User: The target is a DUF1294 domain-containing protein from Bacillales: MEWYMAIVNAVSFLIMGLDKQKARKGKWRIAERTIWLFAFAGGAIGAAIGMYGFHHKTRHRLFRYGLPLLAIFDMLIYVILYQ

The starting design is a 94-residue minibinder: DEEEEEEEEEIEELRVEAAKLLAKLLKKTKNPKTARLAKLLVDLAFFIEKVIKATAKDEEEERLALFILRELYRKAIPVLKVLLKREEAEEESQ

The two are predicted to dock like this:
């Protein structure tokens, strides 16, 4: 479990960095749905940290407001399941 | 369009299922902590739905929003079922 959570959050974080780098170079972009899929798989915290840390998609309203809320949602689920 | 209408209907069904599971759990549970956490989960899901719907402005964002909302409830429902199963198992052992 801990390895899965560490890996999925690390991947979600890196995807944000990669997408920003590709956006800066005008290359193809990682699909927004793919970013959300990793967030729902348990990587919402990593994705949120990456969004703010890379200053990527912080002006995109769905990400700006939705991704931090999903991270909180995941934390609540974790508390519920491991209590 | 028919695809969006079908997705919205699926989300409504999932939302209703989540609400029904919460209601059943609140009736069965004698643990105030379980009731509080379950209610928080569902209330947060409803809040996230409101925020996502208010945020999506164009057709592309609306399709992404529908995807997000479907997965949100698909994630919430198993958690509520786990809590309900815990309460039912406790009831049977008494």
């Amino acid at each position: 479990m801990e390895w899965y959570m560490a890996i999925v959050n690390a991947v979600s974080f890196l995807i944000m960095g990669l997408d920003k780098q590709k956006a800066r170079k005008g290359k193809w972009r990682i699909a927004e749905r793919t970013i959300w899929l990793f967030a729902f798989a348990g990587g919402a915290i990593g994705a949120a940290i990456g969004m703010y840390g890379f200053h990527h998609k912080t002006r995109h309203r769905l990400f700006r407001y939705g991704l931090p809320l999903l991270a909180i949602f995941d934390m609540l689920i974790y508390v519920i399941l491991y209590q | 369009d028919e695809e969006e209408e079908e997705e919205e209907e699926e989300i409504e069904e999932l939302r209703v299922e989540a609400a029904k599971l919460l209601a059943k759990l609140l009736k069965k549970t004698k643990n105030p902590k379980t009731a509080r956490l379950a209610k928080l989960l569902v209330d947060l899901a409803f809040f996230i739905e409101k925020v996502i719907k208010a945020t999506a402005k164009d057709e592309e964002e609306e399709r992404l929003a529908l995807f997000i909302l479907r997965e949100l409830y698909r994630k919430a429902i198993p958690v509520l079922k786990v809590l309900l199963k815990r309460e039912e198992a406790e009831e049977e052992s008494q």

Where do they meet?

Advisor: Binder helices 2 and 3 cover a mostly helical, hydrophobic surface that includes target W36, F40, L62, L69, F73, I77 and I80. Target E32, R33 and R61 add charge at one end. All structures and binding effects here come from assessing computer-built complexes, not from measurement.

User: What happens with the binder replacements L44Y, F67L and K75Y?

Advisor: Predicted affinity falls sharply. Y44 adds a hydrogen bond to the backbone of target L69, but L67 no longer reaches target L37. Y75 gives up lysine's salt bridge to target D74 and its hydrogen bond to the backbone of target F40. No single replacement can be blamed, and the start remains the running best.

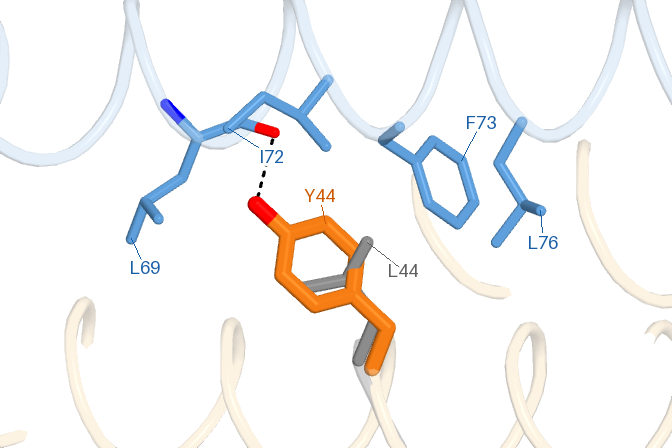
L44Y near target L69, I72 and F73, with the old side chain gray, the new one orange and target residues blue. Here and below, any dashes link polar atoms that lie close in one sampled model; only those that persist from model to model count as bonds in the text.

User: How about A56L, F67R and L72I?

Advisor: The modelled interaction gets weaker, so these are dropped. Binder F67 lay against target R33 and L37, whereas arginine puts a positive charge beside that R33, probably repelling it. I72 keeps target F73 but loses target F40.

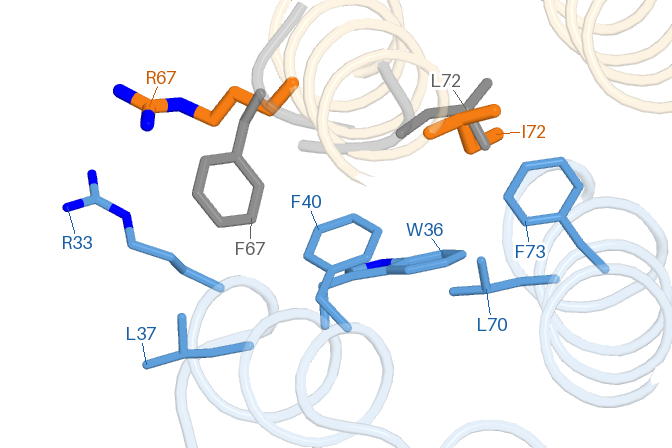
F67R and L72I with target R33, L37, F40 and F73.

User: And L37R, A76I and R86Q?

Advisor: Predicted affinity is about level, and the running best stands. Binder R37 touches target I80 as leucine did, and I76 reaches further onto target F73. Q86 loses arginine's hydrogen bonds to the backbone of target I80 and L81, so gains and losses may cancel.

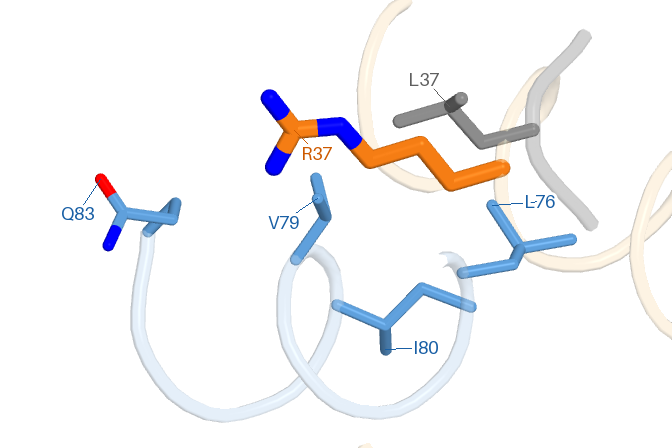
L37R beside target L76, V79, I80 and Q83.

User: What do K57R, E61A and L64A do?

Advisor: They are predicted to diminish binding and are not kept. Binder L64 nestled among target E32, R33, W36 and L62, and binder E61 also touched that L62. Both alanines merely graze it, probably leaving the patch underfilled. R57 retains a positive charge near target R61.

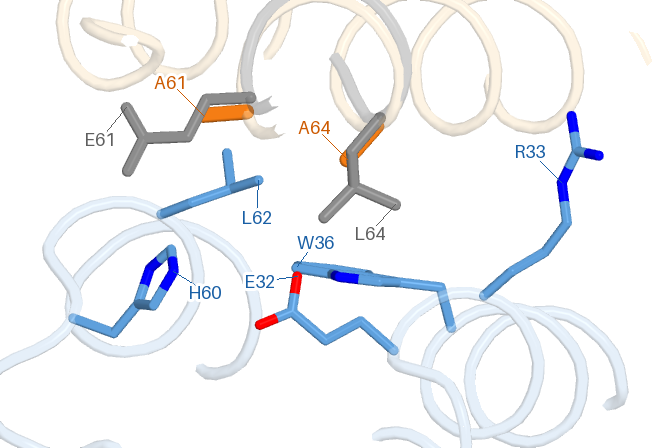
L64A and E61A among target E32, R33, W36 and L62.

User: What about L72V, K75E and R86M?

Advisor: This design is less likely to bind, by the model, and is set aside. V72 still meets target F40 and F73, but E75 turns the salt bridge with target D74 into a pairing of like charges. M86 cannot make arginine's hydrogen bonds to the target backbone.

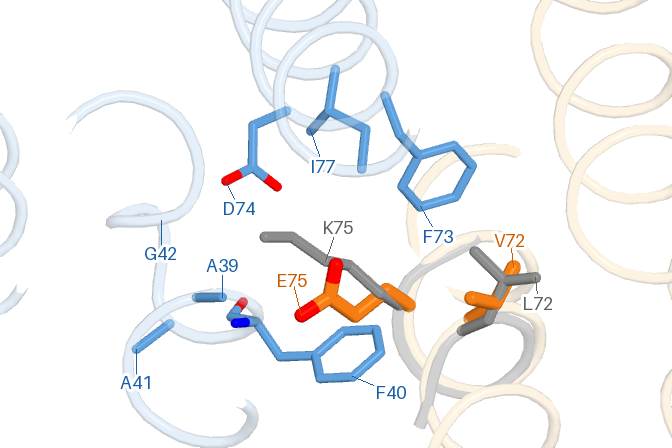
K75E and L72V near target F40, F73, D74 and I77.

User: How do L64F, F67Q and V82L fare?

Advisor: The modelled interaction gets much weaker, so none carries forward. F64 retains three of leucine's neighbours but loses target E32. Q67 leaves target L37 and only brushes target R33, while L82 scarcely meets target L81. Packing thins at both ends of helix 3.

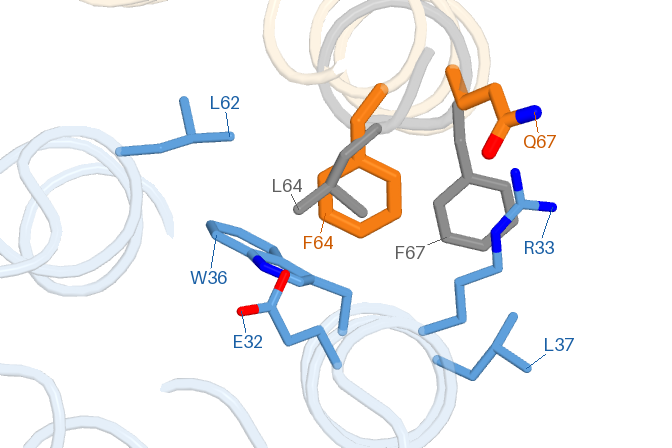
L64F and F67Q with target E32, R33, W36, L37 and L62.

User: What comes of K57E, E61D and K75T?

Advisor: Predicted affinity rises, making this the running best. In the binder's loop, K57 held a like charge near target R61, and E57 forms a salt bridge with it instead. D61 hydrogen-bonds to target H60, though it lies near the negative target E32. T75 trades lysine's polar contacts for packing against target F73. Better charge matching is a plausible cause, but no replacement is tested alone.

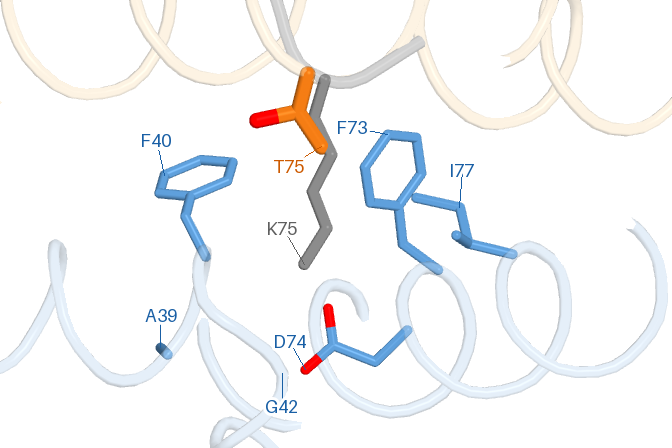
K75T near target F40, F73, D74 and I77.

User: From there, what about F47T, T55Q and R86K?

Advisor: Predicted binding hardly changes, and the running best stays. T47 loses the ring's contact with target L69, Q55 keeps target R61 and Y65 but not L62, and K86 drops the hydrogen bonds to the target backbone. The contacts do not explain why this costs so little.

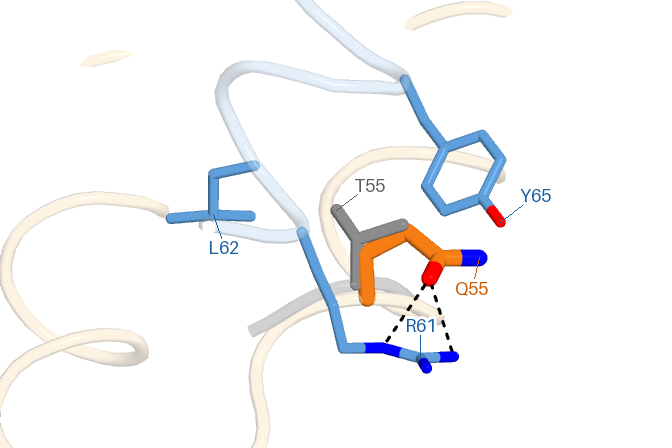
T55Q beside target R61, L62 and Y65.

User: And K33R, A45S and F67Y?

Advisor: The modelled interaction is about as strong as before, so they are not adopted. Binder R33 gains a hydrogen bond to target Q83, while S45, like alanine, only skims target F73. Y67 loses target L37 but keeps an aromatic ring against target R33, which may be why it is tolerated.

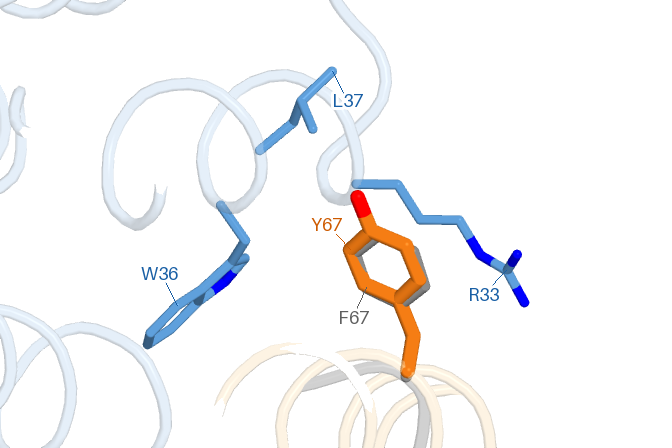
F67Y beside target R33, W36 and L37.

User: What is the effect of K33Y, L64D and L72W?

Advisor: Predicted affinity falls steeply, and the design is discarded. D64 exchanges leucine's packing for a negative charge near target E32. The bulky W72 adds target L69 and L70, but binder L41, I48 and V51 each lose a contact, suggesting that helix 2 is displaced.

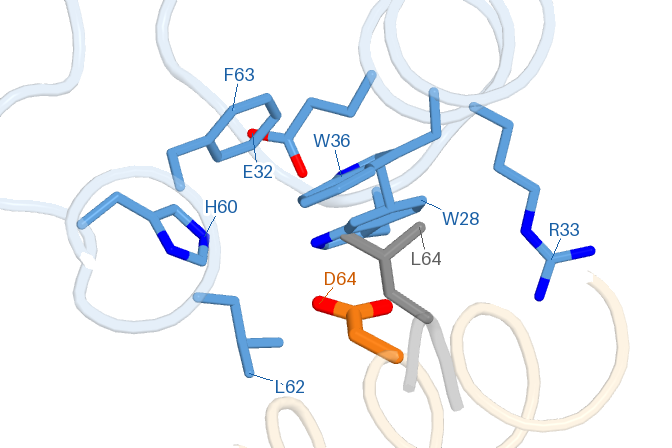
L64D among target E32, R33, W36, L62 and F63.

User: How about L37R, L40A and E71Q?

Advisor: Together they are predicted to boost binding, and all join the running best. Binder R37 still touches target I80, and A40 stays marginal at target L76. Q71 keeps target F40 and adds target L37, so a neutral side chain may suit that hydrophobic patch better. Binder A76 and V82 also gain contact with target F73 and L81, respectively. The credit cannot be divided among the replacements.

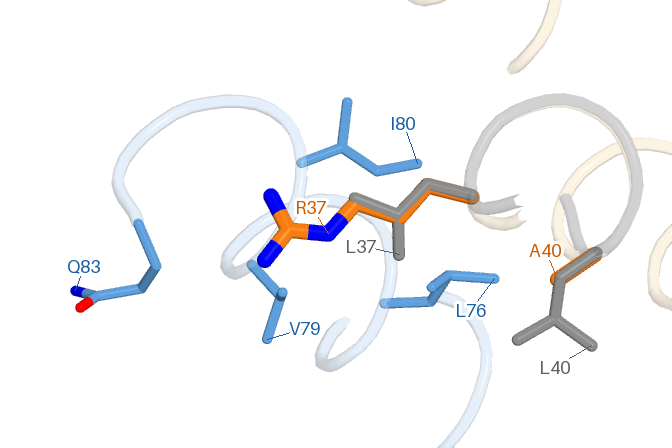
L37R and L40A near target L76, V79, I80 and Q83.

User: What follows from R37A, A56I and L64F?

Advisor: By the model, this design is far less likely to bind, so it is dropped. A37 and F64 keep their predecessors' partners, and I56 makes no lasting contact. However, binder D61 loses target H60 and binder T55 loses target Y65. Perhaps the larger ring at 64 shifts this end of the interface.

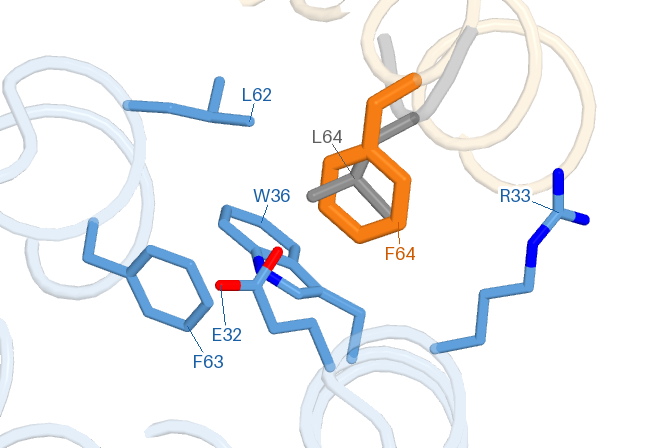
L64F among target E32, R33, W36 and L62.

User: And E9A, I52V and T55S?

Advisor: Predicted affinity holds roughly steady, leaving the running best in place. Binder position 9, in helix 1, lies outside the interface. V52 still reaches target L62, and S55 keeps target R61 and L62 while losing Y65. Slightly smaller side chains seem acceptable here.

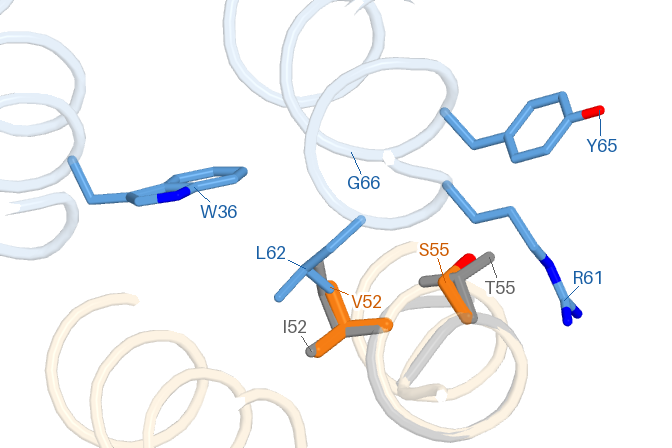
T55S and I52V with target R61, L62 and Y65.

User: What do A40V, L64E and R86W do?

Advisor: They are predicted to diminish binding greatly and are rejected. V40 gains contact with target L76, and W86 swaps backbone hydrogen bonds for packing against target L81 and Q83. E64 forms a salt bridge with target R33, but sits near target E32 and loses leucine's packing. The bridge apparently cannot make up for that.

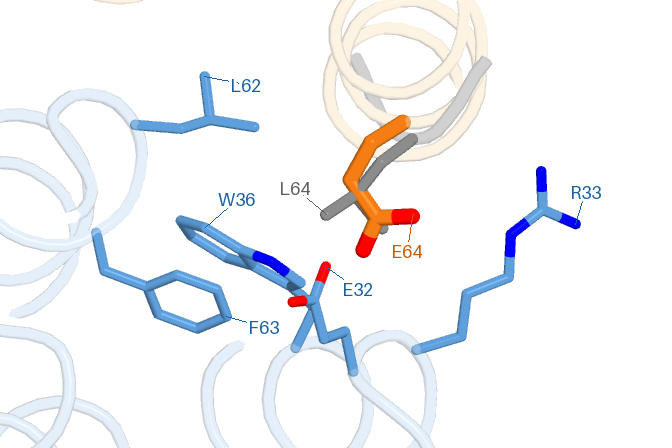
L64E among target E32, R33, W36 and L62.

User: How do L44I, T55I and F67Y compare?

Advisor: The modelled interaction gets weaker, so the running best is unchanged. I44 loses target I72, Y67 loses target L37, and I55 keeps threonine's partners. Since F67Y was tolerated in an earlier combination, the isoleucines may be responsible, though that is uncertain.

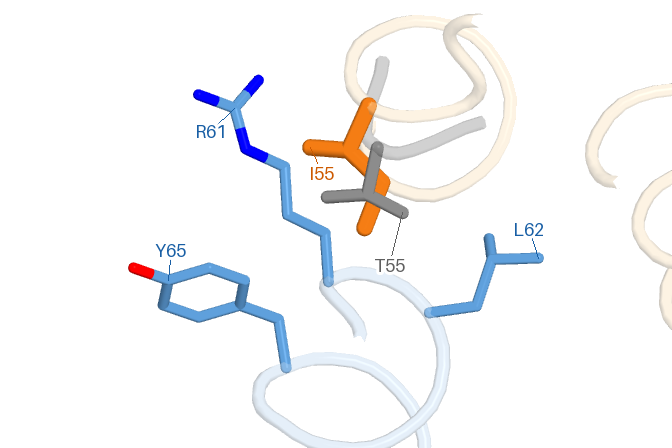
T55I beside target R61, L62 and Y65.

User: What about A76I, V79I and R86M?

Advisor: Predicted affinity falls, and these are left behind. I76 meets target F73 as alanine already did. Binder V79 touched target I77, I80 and L81, but the larger isoleucine retains only I77. M86 again gives up the hydrogen bonds to the target backbone.

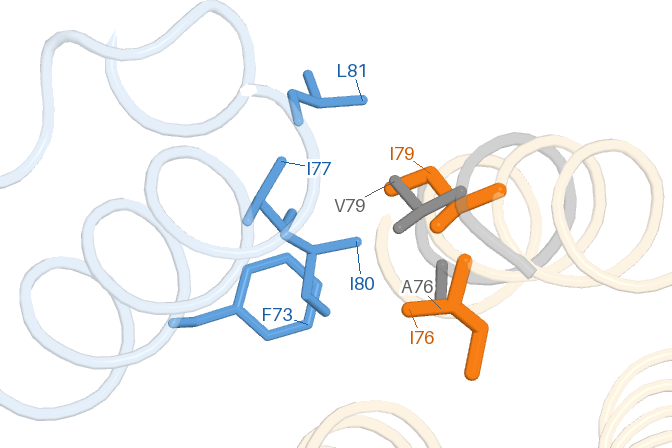
V79I and A76I with target F73, I77, I80 and L81.

User: And L41M, F67H and R86N?

Advisor: Binding becomes much less likely, by the model, and none is retained. M41 covers target F73, L76, I77 and I80, as leucine did. H67 loses target L37, N86 has no stable partner, and binder A76 and V82 slip off target F73 and L81.

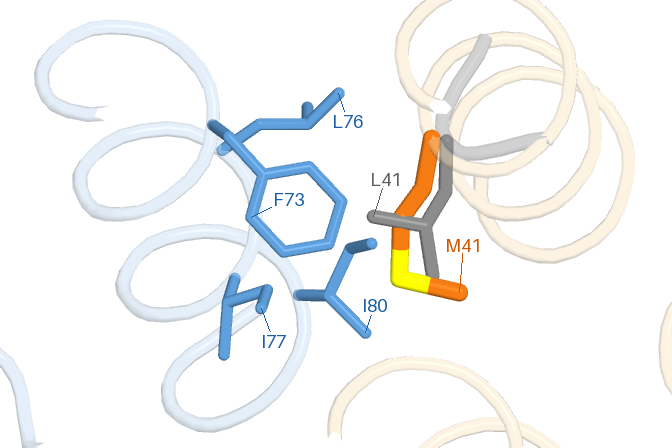
L41M against target F73, L76, I77 and I80.

User: What happens with D61L, L72V and V79F?

Advisor: Predicted affinity falls a long way, so the running best stays. Previously, binder D61 hydrogen-bonded to target H60, binder L72 met target F40 and F73, and binder V79 lay against target I77, I80 and L81. The new design cannot be placed reliably on the target, so its contacts offer no explanation.

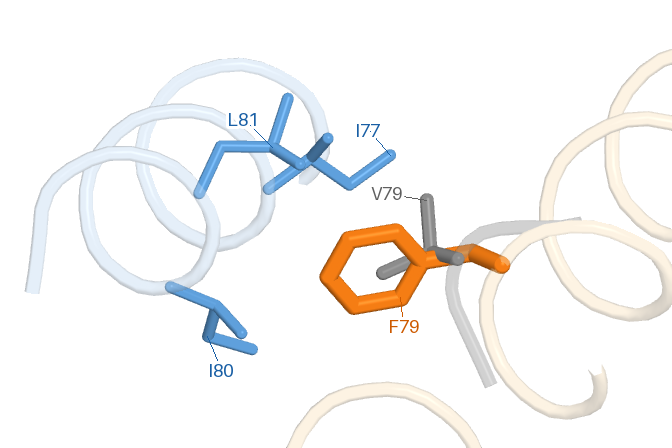
V79F near target I77, I80 and L81.

User: How about L41M, I68F and Q71R?

Advisor: These are predicted to diminish binding severely and are not carried forward. Binder L41 lay on the patch around target F73, binder I68 on target W36, F40 and L62, and binder Q71 on target L37 and F40. Added bulk or charge might disrupt that packing, but the new arrangement is too uncertain to tell.

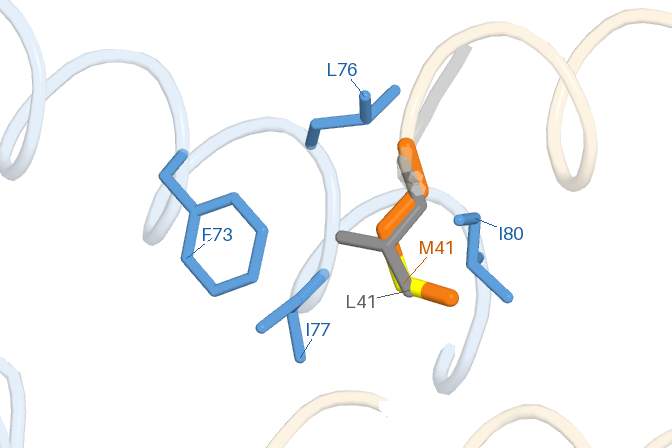
L41M near target F73, L76, I77 and I80.

User: Which design is best overall?

Advisor: It carries L37R, L40A, K57E, E61D, E71Q and K75T: DEEEEEEEEEIEELRVEAAKLLAKLLKKTKNPKTARRAKALVDLAFFIEKVIKATAEDEEDERLALFILRQLYRTAIPVLKVLLKREEAEEESQ

Its modelled interaction is much stronger than the starting design's, and its interface is predicted with confidence.

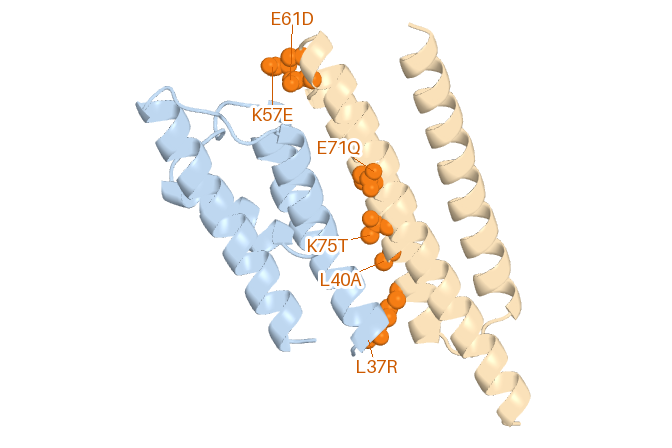
The whole final complex, with the target pale blue, the binder pale orange and side chains that differ from the start as orange spheres.

User: What does this target want from a binder?

Advisor: The predictions favor a closely fitted hydrophobic face. On helix 2, binder L41, L44 and I48 cover the stretch from target L69 to I80. On helix 3, binder I68, L72 and V79 cover target W36, F40, F73 and I77. Leucine appears best at binder 64, since designs with alanine, phenylalanine or an acid there all lose predicted affinity. Binder 67 seems to prefer phenylalanine, or possibly tyrosine, against target R33.

Around that core, the predictions favor an acid at binder 57 facing target R61, a hydrogen-bond partner at 61 for target H60, and neutral glutamine and threonine at 71 and 75. Binder R86 hydrogen-bonds to the target backbone, though it sometimes proves dispensable, and positions 47, 52 and 55 tolerate some trimming.

They argue against like charges facing target E32, R33 or D74, and against extra bulk at binder 64, 68, 72 or 79. Because the replacements come in groups, each of these preferences remains an inference.